# Substitutions in a minibinder against a Bacteroidota thioesterase

The target is a thioesterase from Bacteroidota.

Target sequence: MKKILTSVRKVRFQDCDPFNHLNNAKYIDYFINAREDQLLENYGLDIFEIANKQGLSWVVASNQICYLKPALTMESVLIESQLIVHSPKSLMVEMRMWDEQQTALKAILWTNFIHVDLKTQRPVNHSPEFSQLFADIVSPIEQSSFDERKMYLLRQRKGEK

Starting binder: MDYEEYLAALEGLKKLEEVLEYAREKKGIDPEIIEEVISSWRESFKFAKSPEDVEELYEGAKAHFRFLKRLLEERRQ

In silico complex, binder last:
């Protein structure tokens, strides 16, 4: 199974601030929407259908984001995602935004998701099927914190000189 | 680059010139702010791949510069 997923998104005028930069809050929307589409396309995992038919979801518990370079109206950005940690009730996903040619890193996001029963609104364990899927697709990283990961990725960029 | 993308790029450059003339006509605007915004739109117009892209860029850029001009005029009162 492919573990690092990619897709391209066009930055729309309505999502930009008065200085023609993608609004900082909209980065998270672009990331999460890209991950949702990537999960469906690459794994057949339709989280909308799972919520509607099974009453199970993944809700965002936290975000850690770093903004490195602006994205402009009409710019196509490349979004990478990978599952870096999973547990019985949770997922940690790293997402990276690049220019379309993947030469300049624009942003890094870590999102923690909690698996939730929508009827009870309580955390629940992943089914055996979901647990197996996540075990198959996880691509762990060596850094233990967002700040360490940010520094690692920034050093990789400087080595391109 | 296919031919449609090439035509969009040419039309985009033409529309960018119209926007920049509009943006620079107001002398009371802080030069650093306006030139930074202009620079960002120069880059944005390079991304046009279709006539629809050019239209969104043109209308968006005009709206942004119209907003900036109004904001700066109100502050001068």

All structures and binding outcomes here come from computation, not measurement.

## Helix 2 and the following loop

Do the binder substitutions Trp41Thr and Ser44Phe weaken binding relative to the parent, the best design so far? Yes, the predicted loss is large. Trp41 lies against the target's Phe13, Asn20 and Thr73, while Ser44 hydrogen-bonds to Asn20 and the Thr73 backbone. The mutant has no reliable bound structure. Threonine covers less surface and phenylalanine lacks a hydroxyl, so either could be responsible.

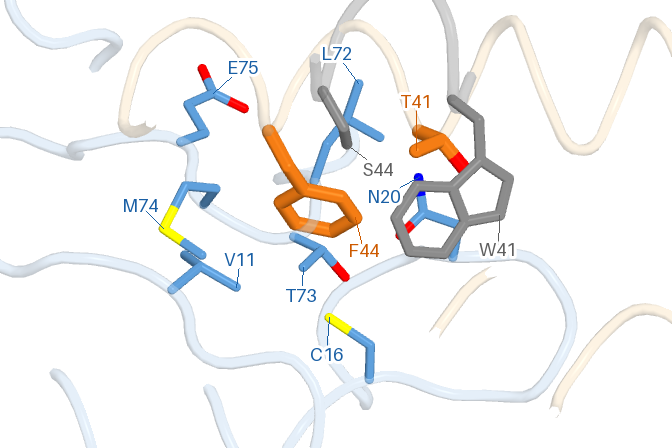
Trp41Thr and Ser44Phe overlaid on the parent's pose near target Asn20 and Thr73, with old side chains gray, new ones orange and target residues blue. In every panel, a dashed line is a polar contact in that particular model; only those that persist from model to model count as bonds in the text.

Should Phe47Tyr and Lys49Leu go into affinity maturation? No, they are predicted to undermine binding badly. Phe47 rests on the target's Leu72, Met74 and Glu75, and Lys49, in the loop, forms a salt bridge with target Glu100. The mutant's placement is uncertain, perhaps because of the added hydroxyl or the missing charge.

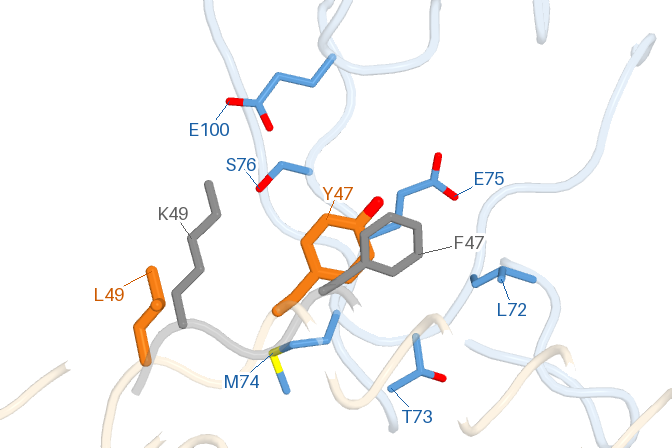
Phe47Tyr and Lys49Leu with target Leu72, Met74, Glu75 and Glu100.

What do Glu43Asp and Ser44Asn do to complex formation? It is predicted to be strongly disfavoured, with no dependable binding mode. Aspartate shortens a side chain that touches target Leu72. Asparagine can form hydrogen bonds, but may be too large to reproduce those of Ser44.

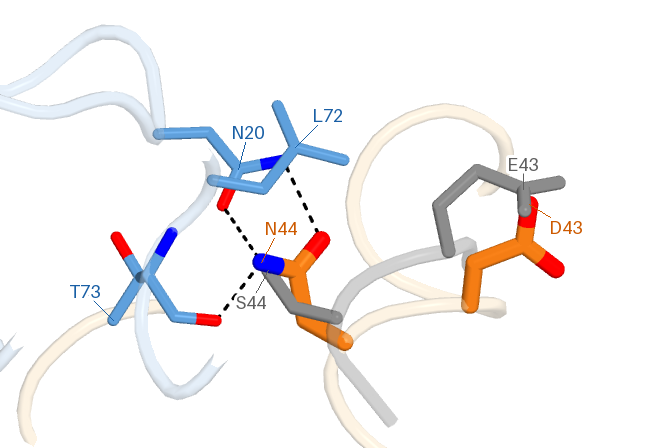
Glu43Asp and Ser44Asn with target Asn20, Leu72 and Thr73.

## Helix 3 and its neighbours

Does the Leu57His, Gly60Asp mutant lose or gain affinity? It loses much of its predicted affinity and has no settled position. In helix 3, Leu57 contacts the target's Thr73 and Met74, and Gly60 grazes its Phe13. Polar groups probably suit this largely nonpolar patch poorly.

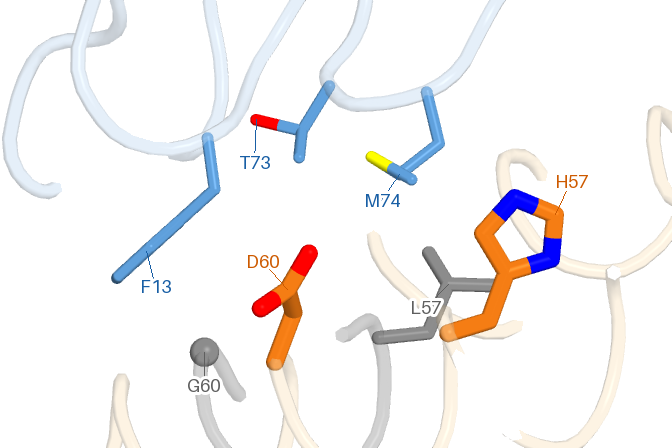
Leu57His and Gly60Asp with target Phe13, Thr73 and Met74.

Which binds more tightly, the parent or the Val37Ile, Leu57Val mutant? The mutant does, by prediction, and becomes the new parent. Val37, in helix 2, only brushes target Phe19, and Ile37 makes no lasting contact. Val57 keeps target Met74 but releases Thr73, against which binder Ser44 now nestles. Binder Asp53 gains a salt bridge to target Arg12. The smaller valine may let the helices settle, though its effect is not isolated.

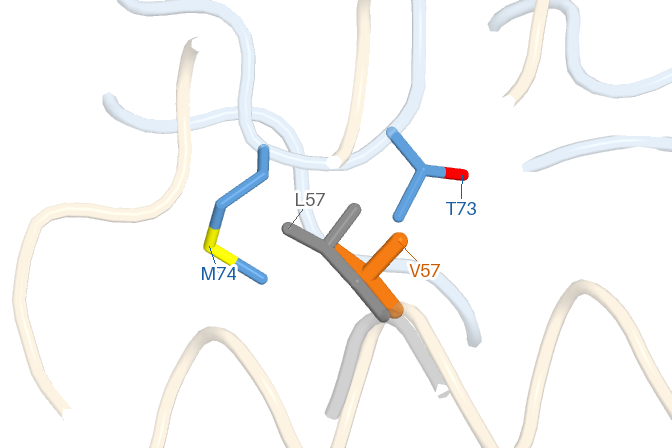
Leu57Val with target Thr73 and Met74.

Is Leu20Arg with Asp53Glu enhancing, neutral or detrimental? It is about neutral in the prediction, so the parent stays. Binder position 20, in helix 1, has no regular target contact either way. Asp53 pairs with the target's Lys10 and Arg12 and touches Met74. The longer Glu53 keeps the Lys10 bridge and Met74, and lies along Lys10, but gives up Arg12. Binder His64 also loses its hydrogen bond to the target's Pro18 backbone.

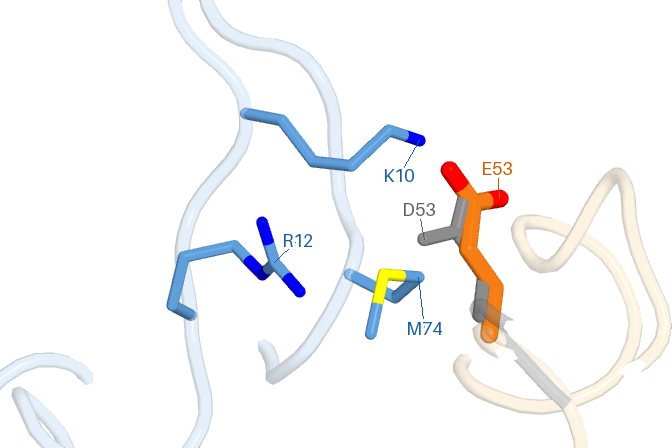
Asp53Glu with target Lys10, Arg12 and Met74.

Does Tyr22Lys with Asp53Glu weaken binding? Yes, predicted binding falls. Glu53 makes the same trade as before, and neither residue at position 22 engages the target. The contacts do not explain the difference, but Tyr22 might support the binder's fold from helix 1.

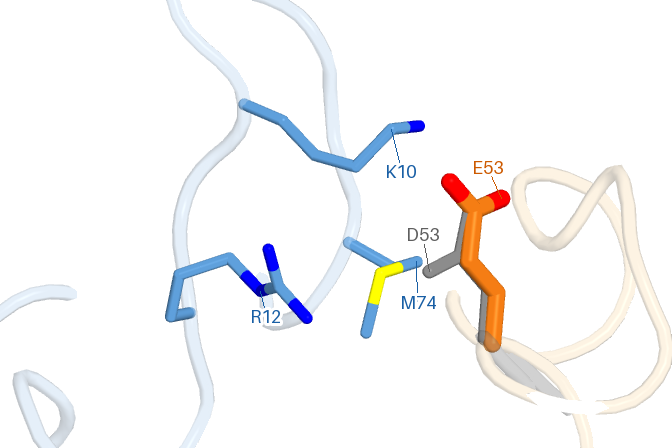
Asp53Glu beside target Lys10, Arg12 and Met74.

## Around the target's Thr73 and Met74

Are Ser44Ile and Asp53Asn worth taking forward? No, they are expected to damage binding severely, and no trustworthy complex emerges. Isoleucine cannot make serine's side-chain hydrogen bonds beside target Asn20 and Thr73. Asparagine removes the charge that pairs with target Lys10 and Arg12.

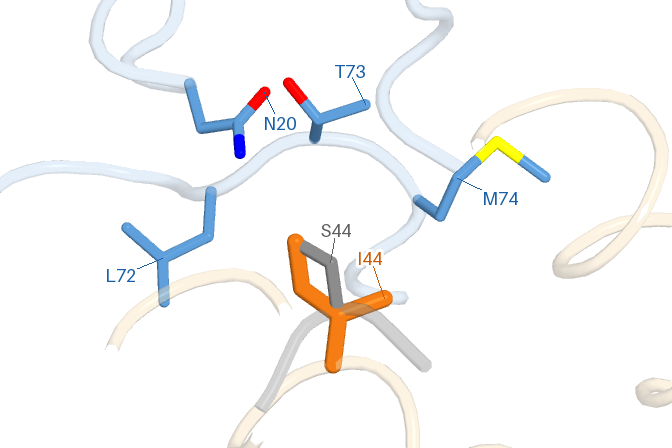
Ser44Ile with target Asn20, Leu72, Thr73 and Met74.

How should complex formation respond to Ala48Gln and Val57Thr? It is predicted to be heavily disfavoured, leaving the binder's position unresolved. Loop residue Ala48 skims target Met74, and Val57 sits against it. Glutamine adds bulk and threonine swaps a methyl for a hydroxyl, so both bring polarity to a side chain that probably prefers hydrocarbon neighbours.

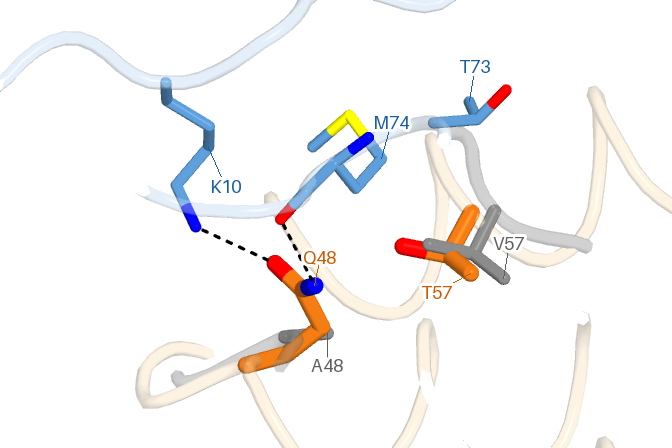
Ala48Gln and Val57Thr with target Lys10, Thr73 and Met74.

Would Ser44Ile with Asp53Trp lose or gain affinity? It shows a large predicted loss, without a credible docked arrangement. The Ser44 hydroxyl disappears again, and a bulky neutral ring replaces the acid facing target Lys10 and Arg12. Every replacement tried for Ser44 is larger, suggesting limited room, although each comes with another substitution.

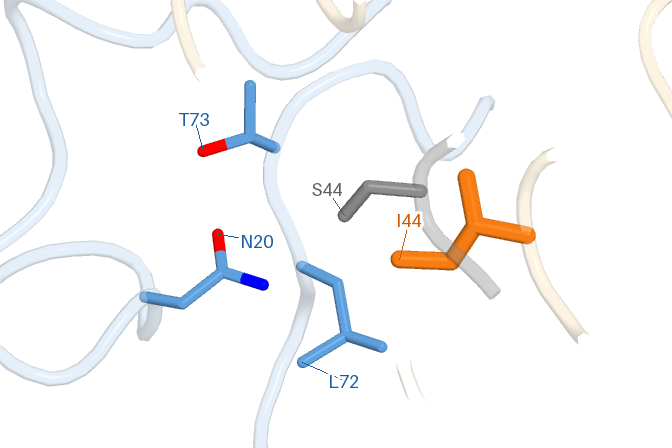
Ser44Ile overlaid on the parent's pose near target Asn20, Leu72 and Thr73.

Between the parent and the Trp41Gln, Glu56Arg mutant, which binds more tightly? The parent, by a wide predicted margin, and the mutant cannot be placed reliably. Glu56, in helix 3, forms a salt bridge with target Arg12, hydrogen-bonds to the Phe13 backbone and touches Phe13 and Met74. Arginine would likely repel Arg12, while Gln41 gives up the broad tryptophan ring.

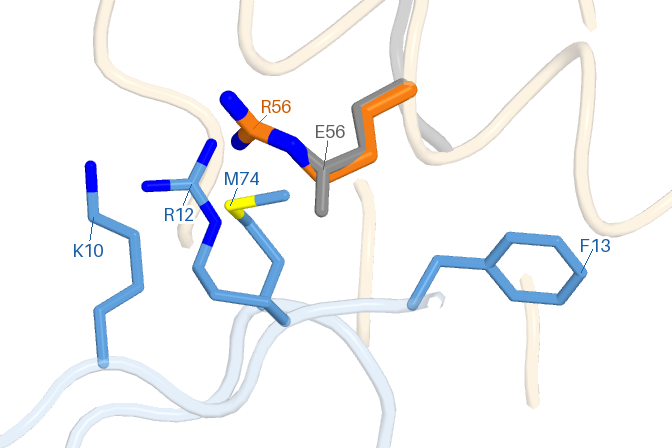
Glu56Arg overlaid on the parent's pose near target Lys10, Arg12, Phe13 and Met74.

## Along helix 3 and behind the interface

How would you classify Asp53Glu with His64Thr? The pair is predicted to be enhancing and is carried forward. Glu53 again keeps target Lys10 and Met74 without Arg12. Thr64 retains the hydrogen bond to the target's Pro18 backbone but sheds histidine's packing against Pro18 and Phe19. Binder Ile37 now reaches Phe19, and Ser40 reaches target Leu72. Since Glu53 brings no gain with its earlier partners, the smaller Thr64 may be what helps, but it is never tested alone.

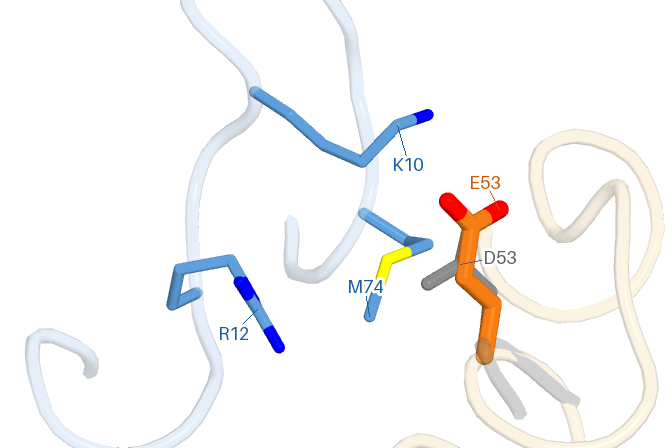
Asp53Glu near target Lys10, Arg12 and Met74.

Do Glu43Pro and Glu56Lys weaken binding? Yes, sharply in the prediction, which finds no convincing complex. Glu43 now scarcely meets target Leu72, but proline could distort helix 2. Lys56 again sets a positive charge opposite target Arg12.

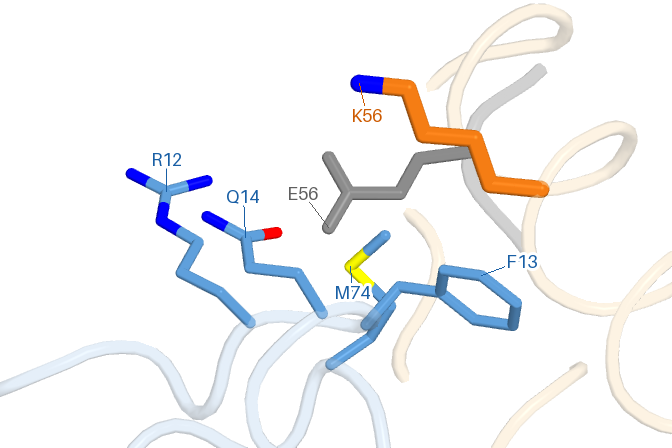
Glu56Lys with target Arg12, Phe13, Gln14 and Met74.

Should Gly12Ala and Lys26Thr go into affinity maturation? Yes, they are predicted to boost binding, and this mutant becomes the parent. Neither binder position, in helix 1 and the following loop, touches the target consistently before or after. Contacts offer no explanation, though alanine favours helices more than glycine does and may steady the fold.

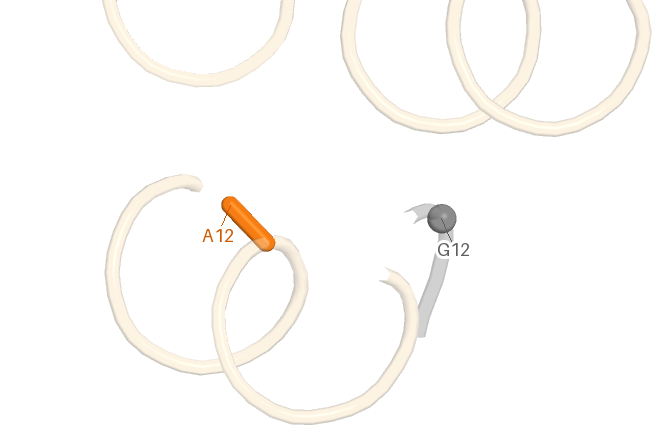
Gly12Ala with the old binder overlaid on the new pose and no target residue close enough to show.

## The target's loops and strand edge

What happens to complex formation with Phe47Arg and Glu53Ala? It is predicted to be strongly disfavoured. Arg47 gains a salt bridge to target Glu75 but abandons Leu72 and Met74. Ala53 keeps Met74 and loses target Lys10. Among other shifts, binder Glu52 pairs with target Arg12, and Thr64 loses its hydrogen bond. The new charge pairs apparently cannot repay these losses.

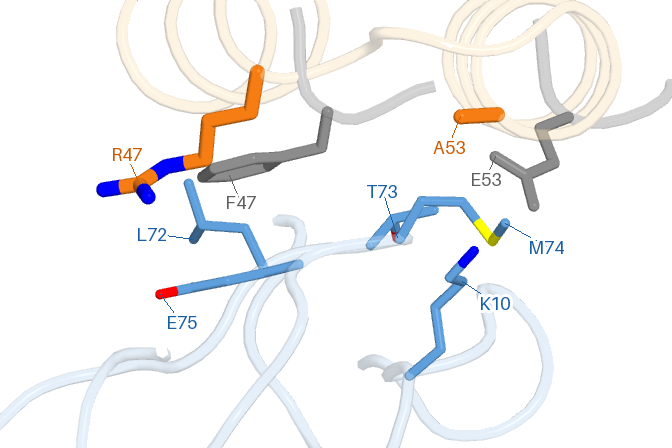
Phe47Arg and Glu53Ala with target Lys10, Leu72, Met74 and Glu75.

Does the Phe47Gln, Leu68His mutant lose or gain affinity? It is predicted to lose a great deal. Gln47 keeps only target Met74. In helix 3, His68 retains leucine's contact with target Phe19 and adds a hydrogen bond to the Pro18 backbone, but binder Phe67 leaves Phe19. Reduced nonpolar coverage probably outweighs the new bond.

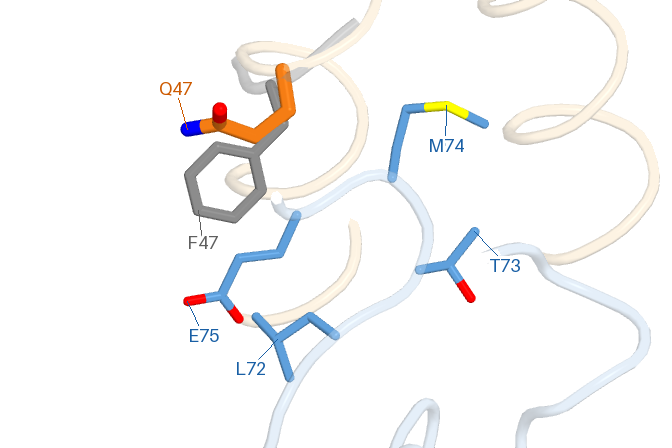
Phe47Gln with target Leu72, Thr73, Met74 and Glu75.

Which holds the target more tightly, the parent or the Ser40Pro, Thr64Ser mutant? The parent does, according to the prediction. Pro40 keeps the backbone hydrogen bond to target Asn20 and the Leu72 contact, but loses serine's side-chain bond to Asn20. Ser64 still bonds to target Pro18. The missing Ser40 hydroxyl, helix strain or the lost threonine methyl could each contribute.

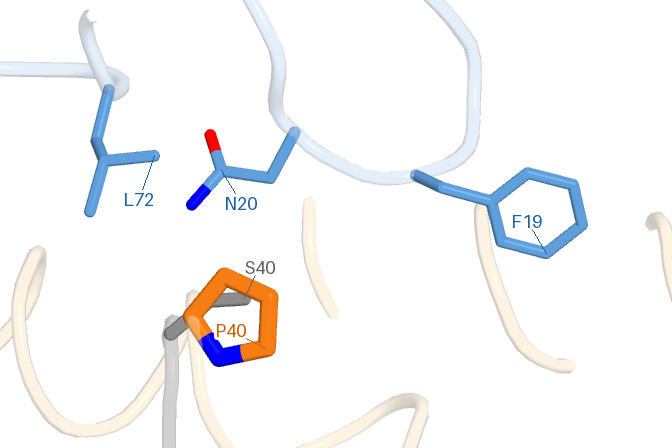
Ser40Pro with target Phe19, Asn20 and Leu72.

Is Glu53Ile with Glu56Ala enhancing, neutral or detrimental? It is predicted to be highly detrimental, with no well-defined bound position. Removing these acids takes away the partners of target Lys10 and Arg12, along with the hydrogen bond to the Phe13 backbone. Nonpolar replacements seem unable to compensate.

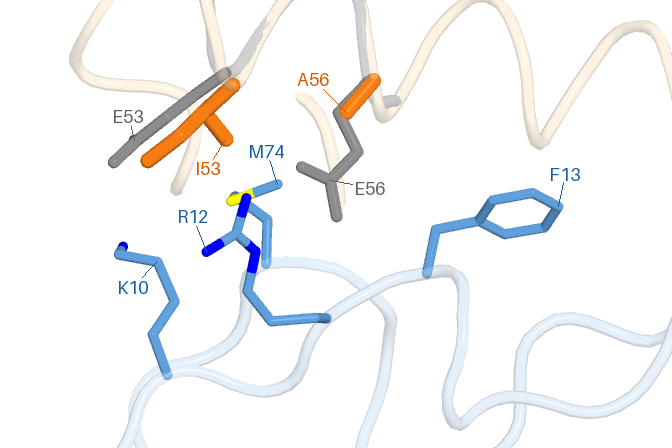
Glu53Ile and Glu56Ala overlaid on the parent's pose near target Lys10, Arg12, Phe13 and Met74.

## What this target favours

The best design carries Gly12Ala, Lys26Thr, Val37Ile, Asp53Glu, Leu57Val and His64Thr. It is predicted to bind far better than the starting binder, through a confidently modelled interface.

Final binder: MDYEEYLAALEALKKLEEVLEYARETKGIDPEIIEEIISSWRESFKFAKSPEEVEEVYEGAKATFRFLKRLLEERRQ

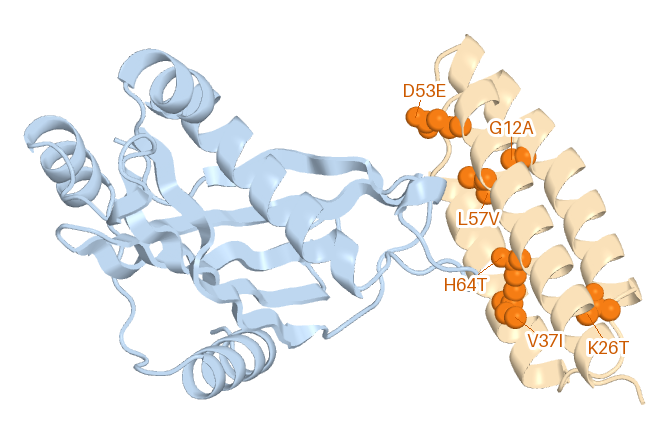
The final complex, with the target pale blue, the binder pale orange and side chains that differ from the start as orange spheres.

With the caution that substitutions come in pairs, the predictions favour small hydroxyl side chains at binder positions 40 and 44, bonding to the target's Asn20 and Thr73 loops. They favour Trp41 over target Asn20 and Thr73, Phe47 across Leu72, Met74 and Glu75, and a compact nonpolar Val57 against Met74. Acids at binder positions 53 and 56 complement target Lys10 and Arg12. At target Pro18 and Phe19, Thr64 supplies a hydrogen bond while Ile37, Phe67 and Leu68 provide nonpolar cover.

The same predictions argue against enlarging Ser44, neutralising the acids or making position 56 positive, putting proline in helix 2, and trading nonpolar contacts for polar ones, even when a new salt bridge or hydrogen bond appears.